# Tuning a nanobody against a fungal EthD domain-containing protein

The target is an EthD domain-containing protein from Hypocreales, and the sequence shown may be one domain of it.

Target, numbered sequentially: MSYVVTVLYPHREGATFDHKYYLDKHMPLVDRHWKPAGLQKWEIVDFDFSADGKAPQFSVAAVLTWKDEESSKAALAGPGGAEIVGDIVKFSSEQPIIIAGRLAATG

Starting nanobody, also numbered sequentially: QVQLQESGGGLVQAGGSLRLSCAASGSSGGLAFAGWYRQAPGKQREFVAISGLADTYYAGSVKGRFTISRDNAKNTVYLQMNSLEPEDTAVYYCNVFQGFRFYWGQGTQVTVSA

Co-folded model of the target and the binder:
């Protein structure tokens, strides 16, 4: 059963996010380590809208679809995990919030 | 909630050594990642070293001179800094990942004089 890990970068006054580095450097690093370990796809969302008319609570999300929960946990704890986590400071002033769950349905 | 206490900073002459410690308290489990970052005056915070569950990773500028280690029984991460140079002068910050959240320490000053 597919497992989805969502990585949310908080939006706040003064926060910075380098989109070019993220897509050109960070995500290829993720591909190199985690695609072989069971990462099936990643999708990046740039938030620009909140229904309440205020700035979104998060600026960027990475939606990572894994083969299964076990693969996602092993990959995080496996080779490349330290390098990927250590790279975050290169593109984000904010530490992300991470939530995860089983893919319950698709339409 | 995790609280971090850094120690071991100070003034040292070039070529010297320091050992930084970061003790985590309030944790209900082990640390998944624990690492060190630094910020020199007028510069952006930069990565120094991180210890994951399976491996470690170092910035190129410190590789071979700095060693990260951890004592899981004490929930403490260490940074052994050898062959220190004036460009290593910075505030060093501990950063840990536990319970799906990242925590930062308050920082400890390291000053390396010529």
């Amino acid at each position: 059963m597919s497992y989805v890990v969502t990585v949310l970068y908080p939006h706040r006054e003064g926060a910075t996010f380098d989109h070019k580095y993220y897509l050109d450097k960070h995500m290829p690093l993720v591909d190199r380590h985690w695609k072989p370990a069971g990462l099936q796809k990643w999708e990046i969302v740039d938030f620009d809208f909140s229904a309440d008319g205020k700035a979104p609570q998060f600026s960027v999300a990475a939606v990572l679809t894994w083969k299964d929960e076990e693969s996602s946990k092993a990959a995080l704890a496996g080779p490349g995990g330290a390098e990927i986590v250590g790279d975050i400071v290169k593109f984000s002033s904010e530490q992300p919030i991470i939530i995860a769950g089983r893919l319950a349905a698709t339409g | 909630q995790v609280q971090l206490q850094e120690s071991g900073g100070g003034l040292v002459q070039a070529g010297g050594s320091l050992r930084l410690s970061c003790a985590a308290s309030g944790s209900s489990g082990g640390l998944a990642f624990a690492g060190w970052y630094r910020q020199a005056p007028g510069k952006q915070r930069e990565f120094v070293a991180i210890s994951g569950l399976a491996d470690t990773y170092y910035a190129g500028s410190v590789k071979g001179r700095f060693t990260i280690s951890r004592d899981n029984a004490k929930n403490t991460v260490y940074l052994q800094m050898n062959s220190l140079e004036p460009e290593d002068t910075a505030v060093y910050y501990c950063n840990v990942f536990q319970g799906f959240r990242f925590y930062w320490g308050q920082g400890t000053q390291v000053t390396v004089s010529a």

Everything that follows, structures and outcomes alike, is computed; none of it has been measured in an assay.

## 1. L to S at position 53, A to I at position 54

The mutations L to S at position 53 and A to I at position 54, neighbors in CDR2, are predicted to spare affinity for the target. L53 rests against the target's A77, and S53 still does. A54 sits on G78; I54 covers G78 and also reaches P79. The small polar side chain and the larger greasy one may offset each other, but the pair can't be separated. The starting design remains the best design so far.

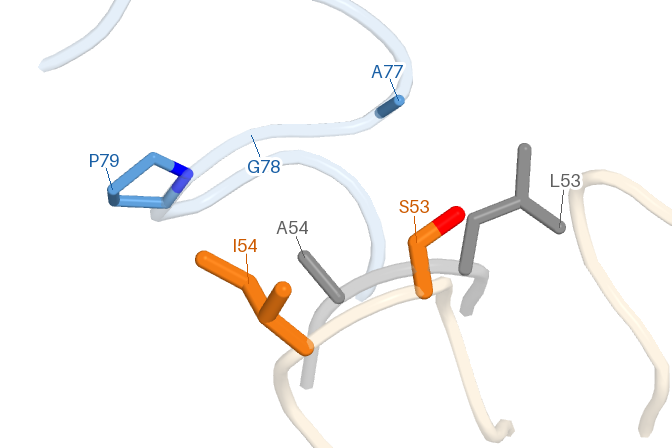
Close-up of L53S and A54I beside target residues A77, G78 and P79, with the old side chains in gray, the new ones in orange and the target in blue. Only one of the repeated predictions is pictured each time, with dashes for its possible hydrogen bonds; the text follows the consensus of the predictions, so the two can differ.

## 2. D to N at position 55, Y to F at position 57

Assuming the binder acquires D to N at position 55 and Y to F at position 57, both in CDR2, the complex with the target is predicted to be far less stable. In the best design so far, the D55 side chain hydrogen-bonds to the backbone of the target's G80, while Y57 lies against A82 and E83. In the variant, neither new residue can be placed reliably. Asparagine is close to aspartate in size but has no charge, which may matter here, though Y57F could share the blame. Neither mutation is kept.

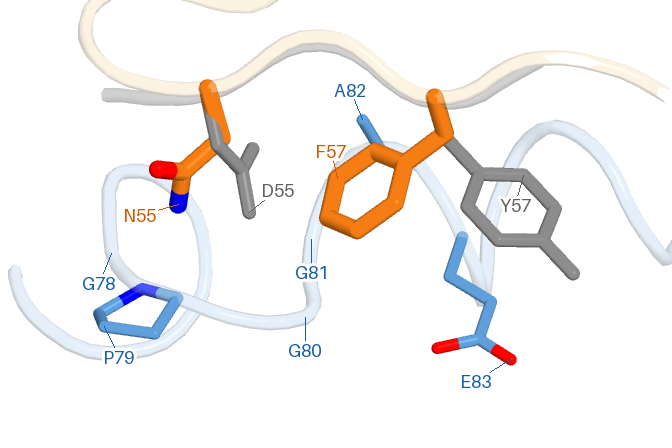
Close-up of D55N and Y57F, laid onto the earlier design's pose, near target residues G78 to E83.

## 3. Y to R at position 57

For the binder in complex with the target, the Y to R variant at position 57 is predicted to be an affinity-reducing change, and a plain one. Y57, in CDR2, rests on the target's A82 and E83. Arginine could in principle pair its positive charge with E83, but its modelled position is too uncertain to show whether it does. The contacts therefore don't explain the loss. Y57 stays in the best design so far.

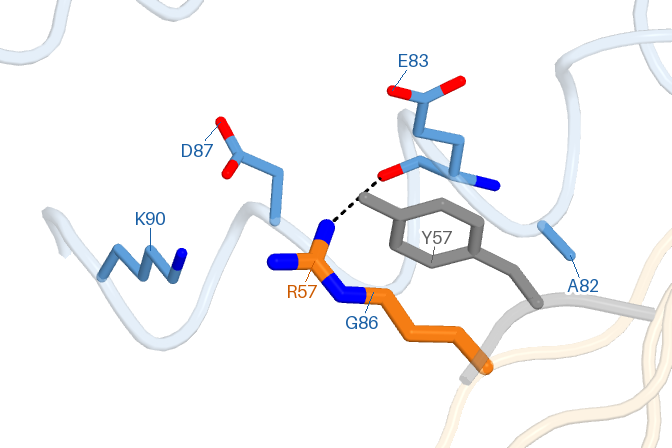
Close-up of Y57R near target residues A82, E83, G86, D87 and K90.

## 4. D to T at position 55

Against the best design so far, D to T at position 55 likely loses on binding, by a wide predicted margin. This mutation stands alone, so the effect belongs to position 55. The D55 side chain, in CDR2, hydrogen-bonds to the backbone of the target's G80; T55 has no dependable placement. Threonine is polar but uncharged, so the likely problem is the loss of aspartate's negative charge. D55 is retained.

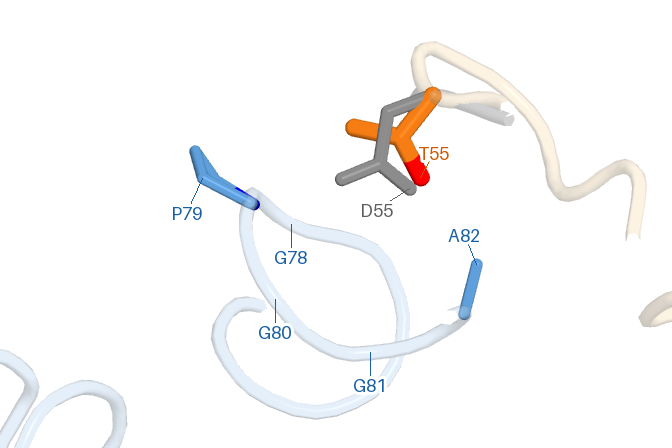
Close-up of D55T, laid onto the earlier design's pose, near target residues G78 to A82.

## 5. Y to D at position 57, F to M at position 97, F to Y at position 100

The variant with Y to D at position 57 in CDR2, and F to M at position 97 and F to Y at position 100 in CDR3, is annotated as strongly affinity-enhancing by prediction. D57 gives up Y57's contact with the target's A82 and sits against E83, where two negative charges come close, an unfavorable feature. In CDR3, F97 and F100 both rest on I98. M97 makes only light contact with L76 and I98, while Y100 lies firmly against both. Nearby, A54 now also meets P79, and D55 meets A82.

The wider contact in CDR3 may outweigh the charge clash, but no single mutation can take the credit. All three are carried forward in the new best design so far.

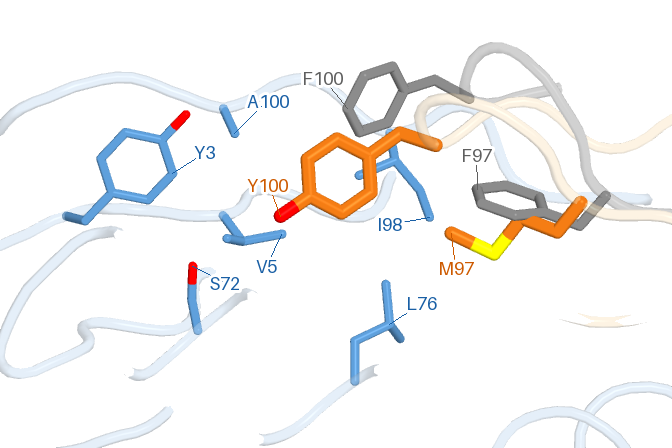
Close-up of F97M and F100Y near target residues Y3, V5, S72, L76, I98 and A100.

## 6. A to E at position 54

The A to E mutation at position 54 is predicted to compromise affinity for the target severely. In CDR2, both A54 and E54 touch the target's G78 and P79, so the direct contacts don't explain the result. The close approach of D57 to the target's E83 also disappears, which by itself should help. One possible cause is crowding of negative charge, since E54 joins D55 and D57 on a loop that already faces E83. A54 stays.

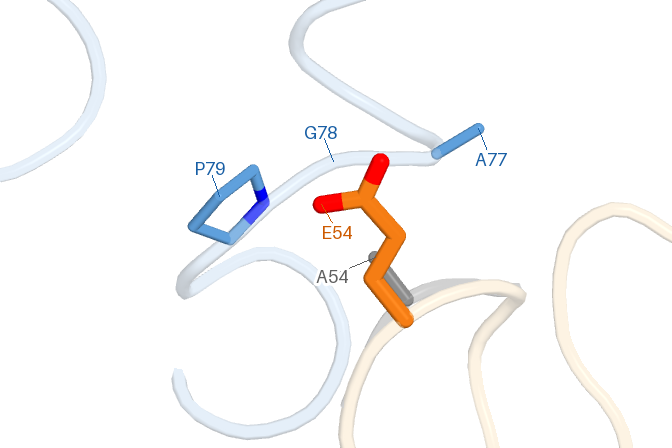
Close-up of A54E beside target residues A77, G78 and P79.

## 7. G to L at position 52, L to Y at position 53, D to N at position 55

Assuming the binder acquires G to L at position 52, L to Y at position 53 and D to N at position 55, the complex with the target is predicted to be far less stable. All three lie in CDR2. G52 only grazes the target's A82, L53 rests on A77, and D55 meets P79, G80 and A82, with side-chain hydrogen bonds to the backbone of G80 and A82. None of the replacements has a trustworthy position. Losing the charge at 55 is a plausible contributor, but two bulkier side chains arrive with it. The best design so far is unchanged.

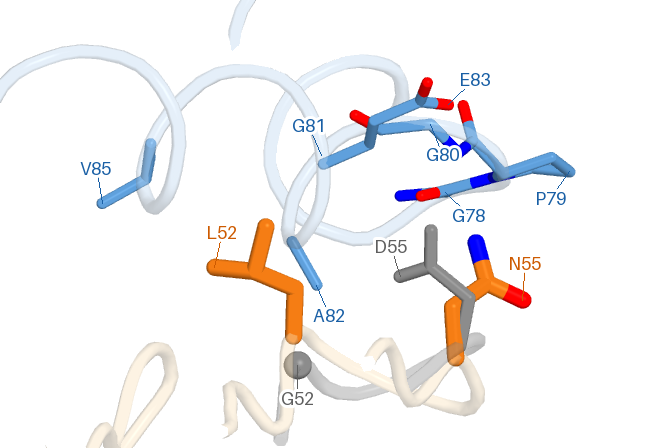
Close-up of G52L and D55N, laid onto the earlier design's pose, near target residues G78 to E83 and V85.

## 8. G to I at position 30

For the binder in complex with the target, the G to I variant at position 30 is predicted to be an affinity-enhancing change, of plain size. Position 30 is in CDR1, and neither glycine nor isoleucine holds a lasting contact with the target. The contacts therefore don't explain the gain. Any benefit may be indirect: isoleucine allows the backbone less freedom than glycine and could steady the loop. I30 is carried forward.

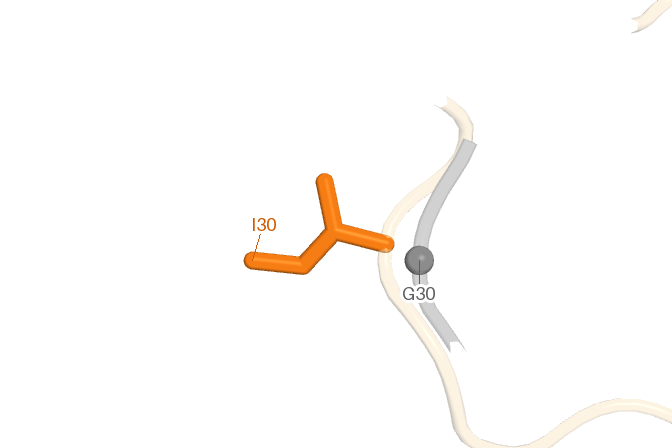
Close-up of G30I, with no target residue close enough to be drawn.

## 9. L to E at position 53, A to G at position 54, D to N at position 57

Against the best design so far, the combination of L to E at position 53, A to G at position 54 and D to N at position 57 likely loses on binding, by a plain predicted margin. All three are in CDR2. E53 still touches the target's A77, and N57 still touches E83. G54 gives up A54's contacts with G78 and P79 for a backbone-to-backbone hydrogen bond with A77. The D55 side chain gains hydrogen bonds to the backbone of G81 and E83.

More hydrogen bonds, then, don't bring a better prediction here. Putting a charge in place of greasy L53 may be part of the cost, but the three effects can't be untangled. None is kept.

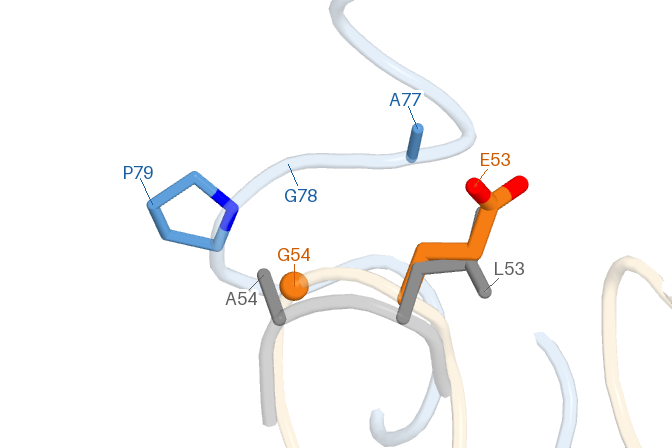
Close-up of L53E and A54G beside target residues A77, G78 and P79.

## 10. A to I at position 32, R to Q at position 101

The variant with A to I at position 32 in CDR1 and R to Q at position 101 in CDR3 is annotated as affinity-enhancing by prediction, by a plain margin. A32 has no steady contact with the target, whereas I32 rests against L76. Position 101 has none before or after. Y100 also picks up contact with the target's A100. Added greasy surface against L76 is a reasonable explanation, but R101Q can't be ruled out as a contributor. Both mutations enter the best design so far.

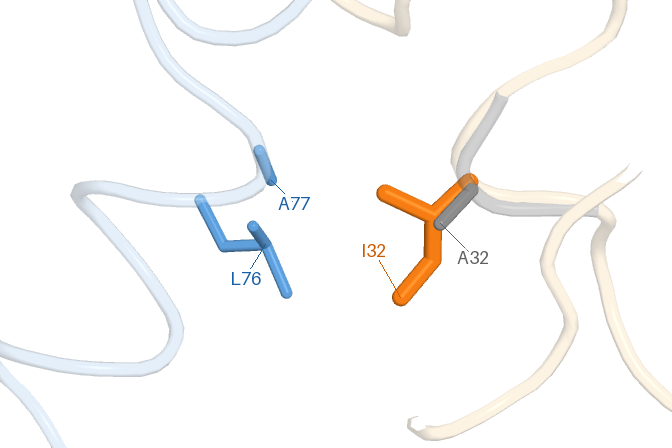
Close-up of A32I near target residues L76 and A77.

## 11. S to L at position 51, Y to L at position 100

The mutations S to L at position 51 in CDR2 and Y to L at position 100 in CDR3 are predicted to compromise affinity for the target plainly. Position 51 only brushes the target's A82, with either residue. Y100 covers L76, I98 and A100, while L100 keeps only I98. The smaller, non-aromatic side chain probably covers too little of this greasy patch, although S51L changes at the same time. Y100 and S51 both stay.

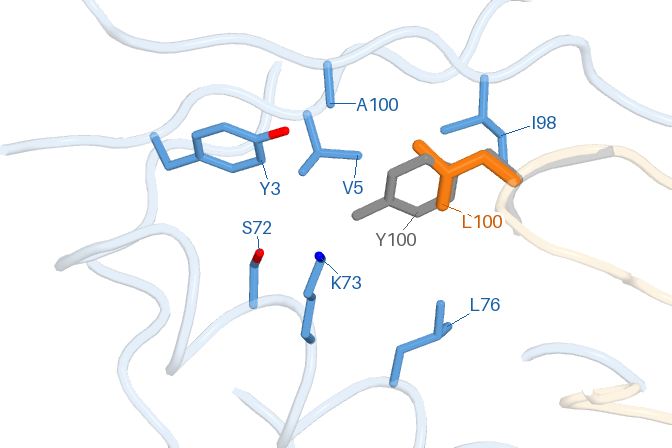
Close-up of Y100L near target residues Y3, V5, S72, K73, L76, I98 and A100.

## 12. D to Y at position 55

Assuming the binder acquires D to Y at position 55, the complex with the target is predicted to be far less stable. D55, in CDR2, touches the target's P79, G80 and A82, and its side chain hydrogen-bonds to the backbone of G80 and A82. Y55 can't be positioned with any certainty. Tyrosine can still form hydrogen bonds, but it is much larger and lacks the negative charge, the likelier reason for the loss. D55 is retained.

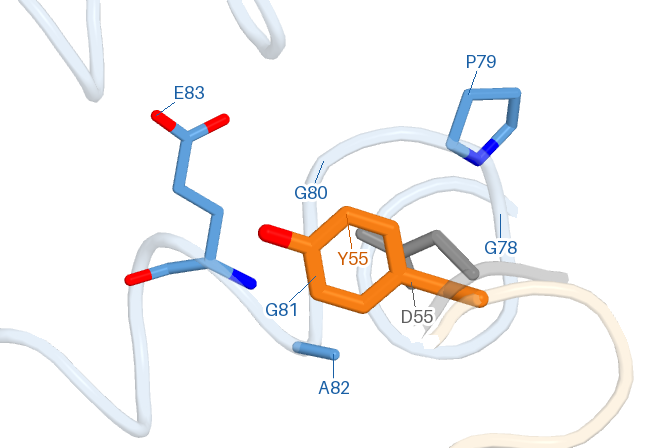
Close-up of D55Y, laid onto the earlier design's pose, near target residues G78 to E83.

## 13. F to L at position 102

For the binder in complex with the target, the F to L variant at position 102 is predicted to be a strongly affinity-reducing change. F102, in CDR3, lies against the target's V85, Q95 and P96. L102 keeps Q95 and P96 but loses V85. Elsewhere, I50 no longer meets G86, and D55 no longer meets P79. Leucine is smaller and has no aromatic ring, so it probably fills this spot poorly. F102 stays in the best design so far.

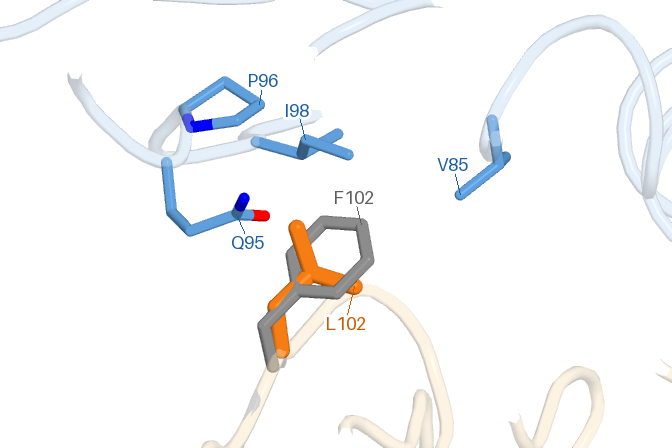
Close-up of F102L near target residues V85, Q95, P96 and I98.

## 14. M to K at position 97

Against the best design so far, M to K at position 97 likely loses on binding, by a wide predicted margin. M97, in CDR3, rests on the target's L76, whereas K97 has no reliable placement. The two side chains are similar in length, but lysine carries a positive charge, which is costly to bury beside a greasy leucine. That is the probable reason. M97 is kept.

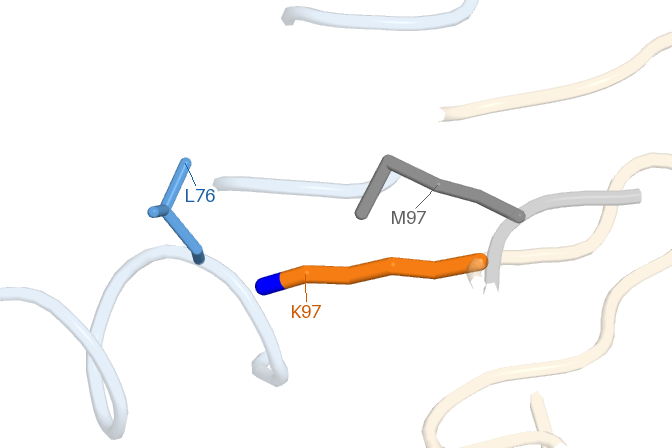
Close-up of M97K near target residue L76.

## 15. D to F at position 55

The variant with D to F at position 55, in CDR2, is annotated as strongly affinity-lowering by prediction. D55 contacts the target's P79, G80 and A82, with side-chain hydrogen bonds to the backbone of G80 and A82. F55 has no settled position in the model. Phenylalanine has neither the charge nor any side-chain group able to form those hydrogen bonds, which probably accounts for the loss. D55 remains.

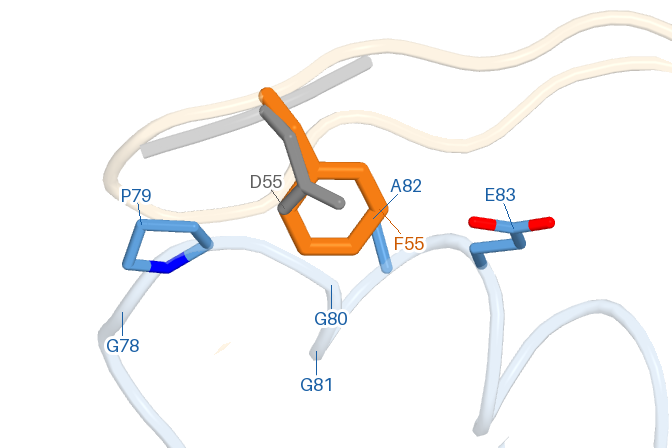
Close-up of D55F, laid onto the earlier design's pose, near target residues G78 to E83.

## 16. M to F at position 97

The M to F mutation at position 97 is predicted to compromise affinity for the target severely. It restores the starting residue in CDR3, but now among different neighbors. M97 rests on the target's L76; F97 turns to I98 instead, which Y100 already covers. The rigid, bulky ring may suit this crowded patch less well than flexible methionine. M97 stays in the best design so far.

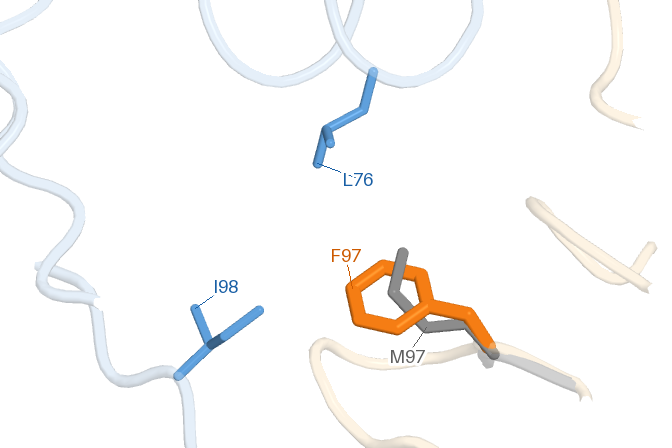
Close-up of M97F near target residues L76 and I98.

## 17. L to P at position 53

Assuming the binder acquires L to P at position 53, the complex with the target is predicted to be about as stable as before. In CDR2, P53 touches the target's A77 just as L53 does. Around it, I32 and M97 lose contact with L76, D55 loses P79, and R45 in the framework gains V89. Why these shifts balance out isn't clear from the contacts, but they do suggest that touching L76 isn't decisive on its own. L53 is kept.

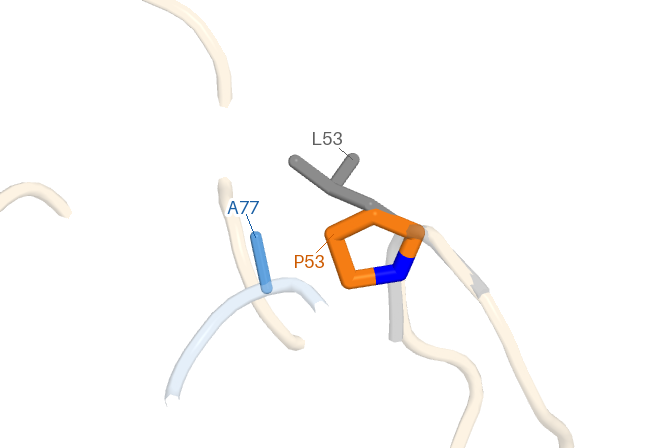
Close-up of L53P beside target residue A77.

## 18. F to Y at position 33, F to W at position 102

For the binder in complex with the target, the variant with F to Y at position 33 in CDR1 and F to W at position 102 in CDR3 is predicted to be a strongly affinity-reducing change. Y33 keeps all of F33's contacts, with the target's L76, G81, A82 and V85, and its side chain adds a hydrogen bond to the backbone of L76. W102 keeps V85, Q95 and P96.

The losses are elsewhere: I50 leaves G86 and D55 leaves G80, while D57 gains A82. Tryptophan's extra bulk may push the neighboring loops out of place, but F33Y could be responsible too. Neither mutation is kept.

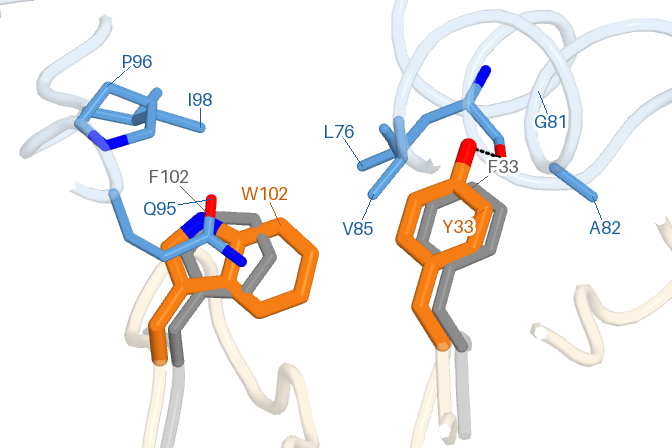
Close-up of F33Y and F102W near target residues L76, G81, A82, V85, Q95, P96 and I98.

## 19. I to L at position 50, D to I at position 55, F to Y at position 102

Against the best design so far, the combination of I to L at position 50, D to I at position 55 and F to Y at position 102 likely loses on binding, by a wide predicted margin. I50 and D55 are in CDR2, F102 in CDR3. I50 rests on the target's A82, V85 and G86; D55 holds P79, G80 and A82; F102 covers V85, Q95 and P96. None of the three replacements can be placed with confidence. Isoleucine at 55 removes both charge and hydrogen bonding, a likely contributor, though the others may add to the damage.

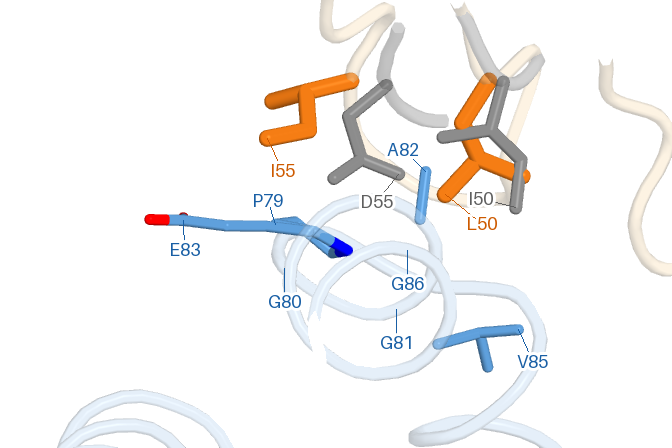
Close-up of I50L and D55I, laid onto the earlier design's pose, near target residues P79 to E83, V85 and G86.

## The final design

The best design overall is the variant from trial 10, which carries G30I, A32I, Y57D, F97M, F100Y and R101Q. It is predicted to bind far better than the starting nanobody.

Final nanobody: QVQLQESGGGLVQAGGSLRLSCAASGSSGILIFAGWYRQAPGKQREFVAISGLADTDYAGSVKGRFTISRDNAKNTVYLQMNSLEPEDTAVYYCNVMQGYQFYWGQGTQVTVSA

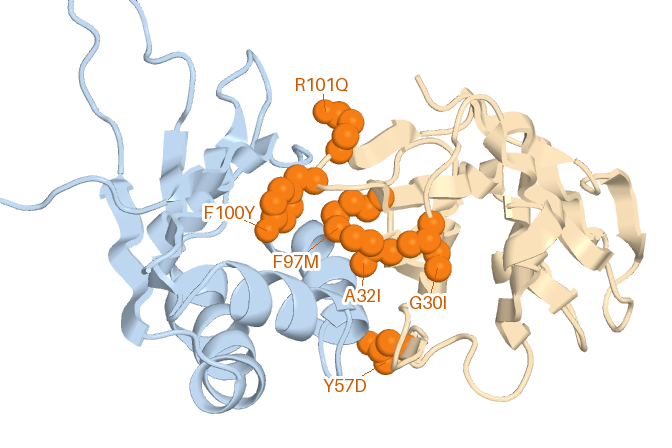
The whole final complex, with the target in pale blue, the binder in pale orange and the side chains that differ from the start as orange spheres.

## What this target wants from a binder

The predictions favor an aspartate at position 55 above all. Its side chain hydrogen-bonds to the backbone of the target's G80 and A82, and every replacement tried is predicted to be far worse. T, Y and F show this alone; N and I were tried only alongside other mutations. Polarity or bulk doesn't substitute for the negative charge.

Negative charge isn't welcome everywhere on that loop. Position 54 does best small and uncharged: glutamate is strongly disfavored, while isoleucine is tolerated alongside L53S. Position 53 is more forgiving, since proline is neutral alone and serine is neutral in company. At 57, arginine is disfavored, and aspartate comes in with a winning group despite facing the target's E83, so its own value is unproven.

CDR3 needs greasy and aromatic side chains against L76, V85, I98 and P96. Phenylalanine is favored at 102: leucine alone is much worse, and tryptophan and tyrosine fail in combinations. Methionine is favored at 97 over both lysine and phenylalanine. Tyrosine looks better than leucine at 100, though neither was tested alone.

In CDR1, isoleucine at 30 helps by itself without touching the target, and isoleucine at 32 probably helps by covering L76, though it arrived with R101Q. F33 and I50 cover the target's helix around A82 and V85, and the predictions give no reason to change them, but their replacements were tried only in company.

Overall, the predictions favor keeping D55 and F102, extending greasy contact around L76 and I98, and avoiding added charge at 54 and 97. They also caution against counting contacts: some variants keep or gain them and are still predicted to bind worse.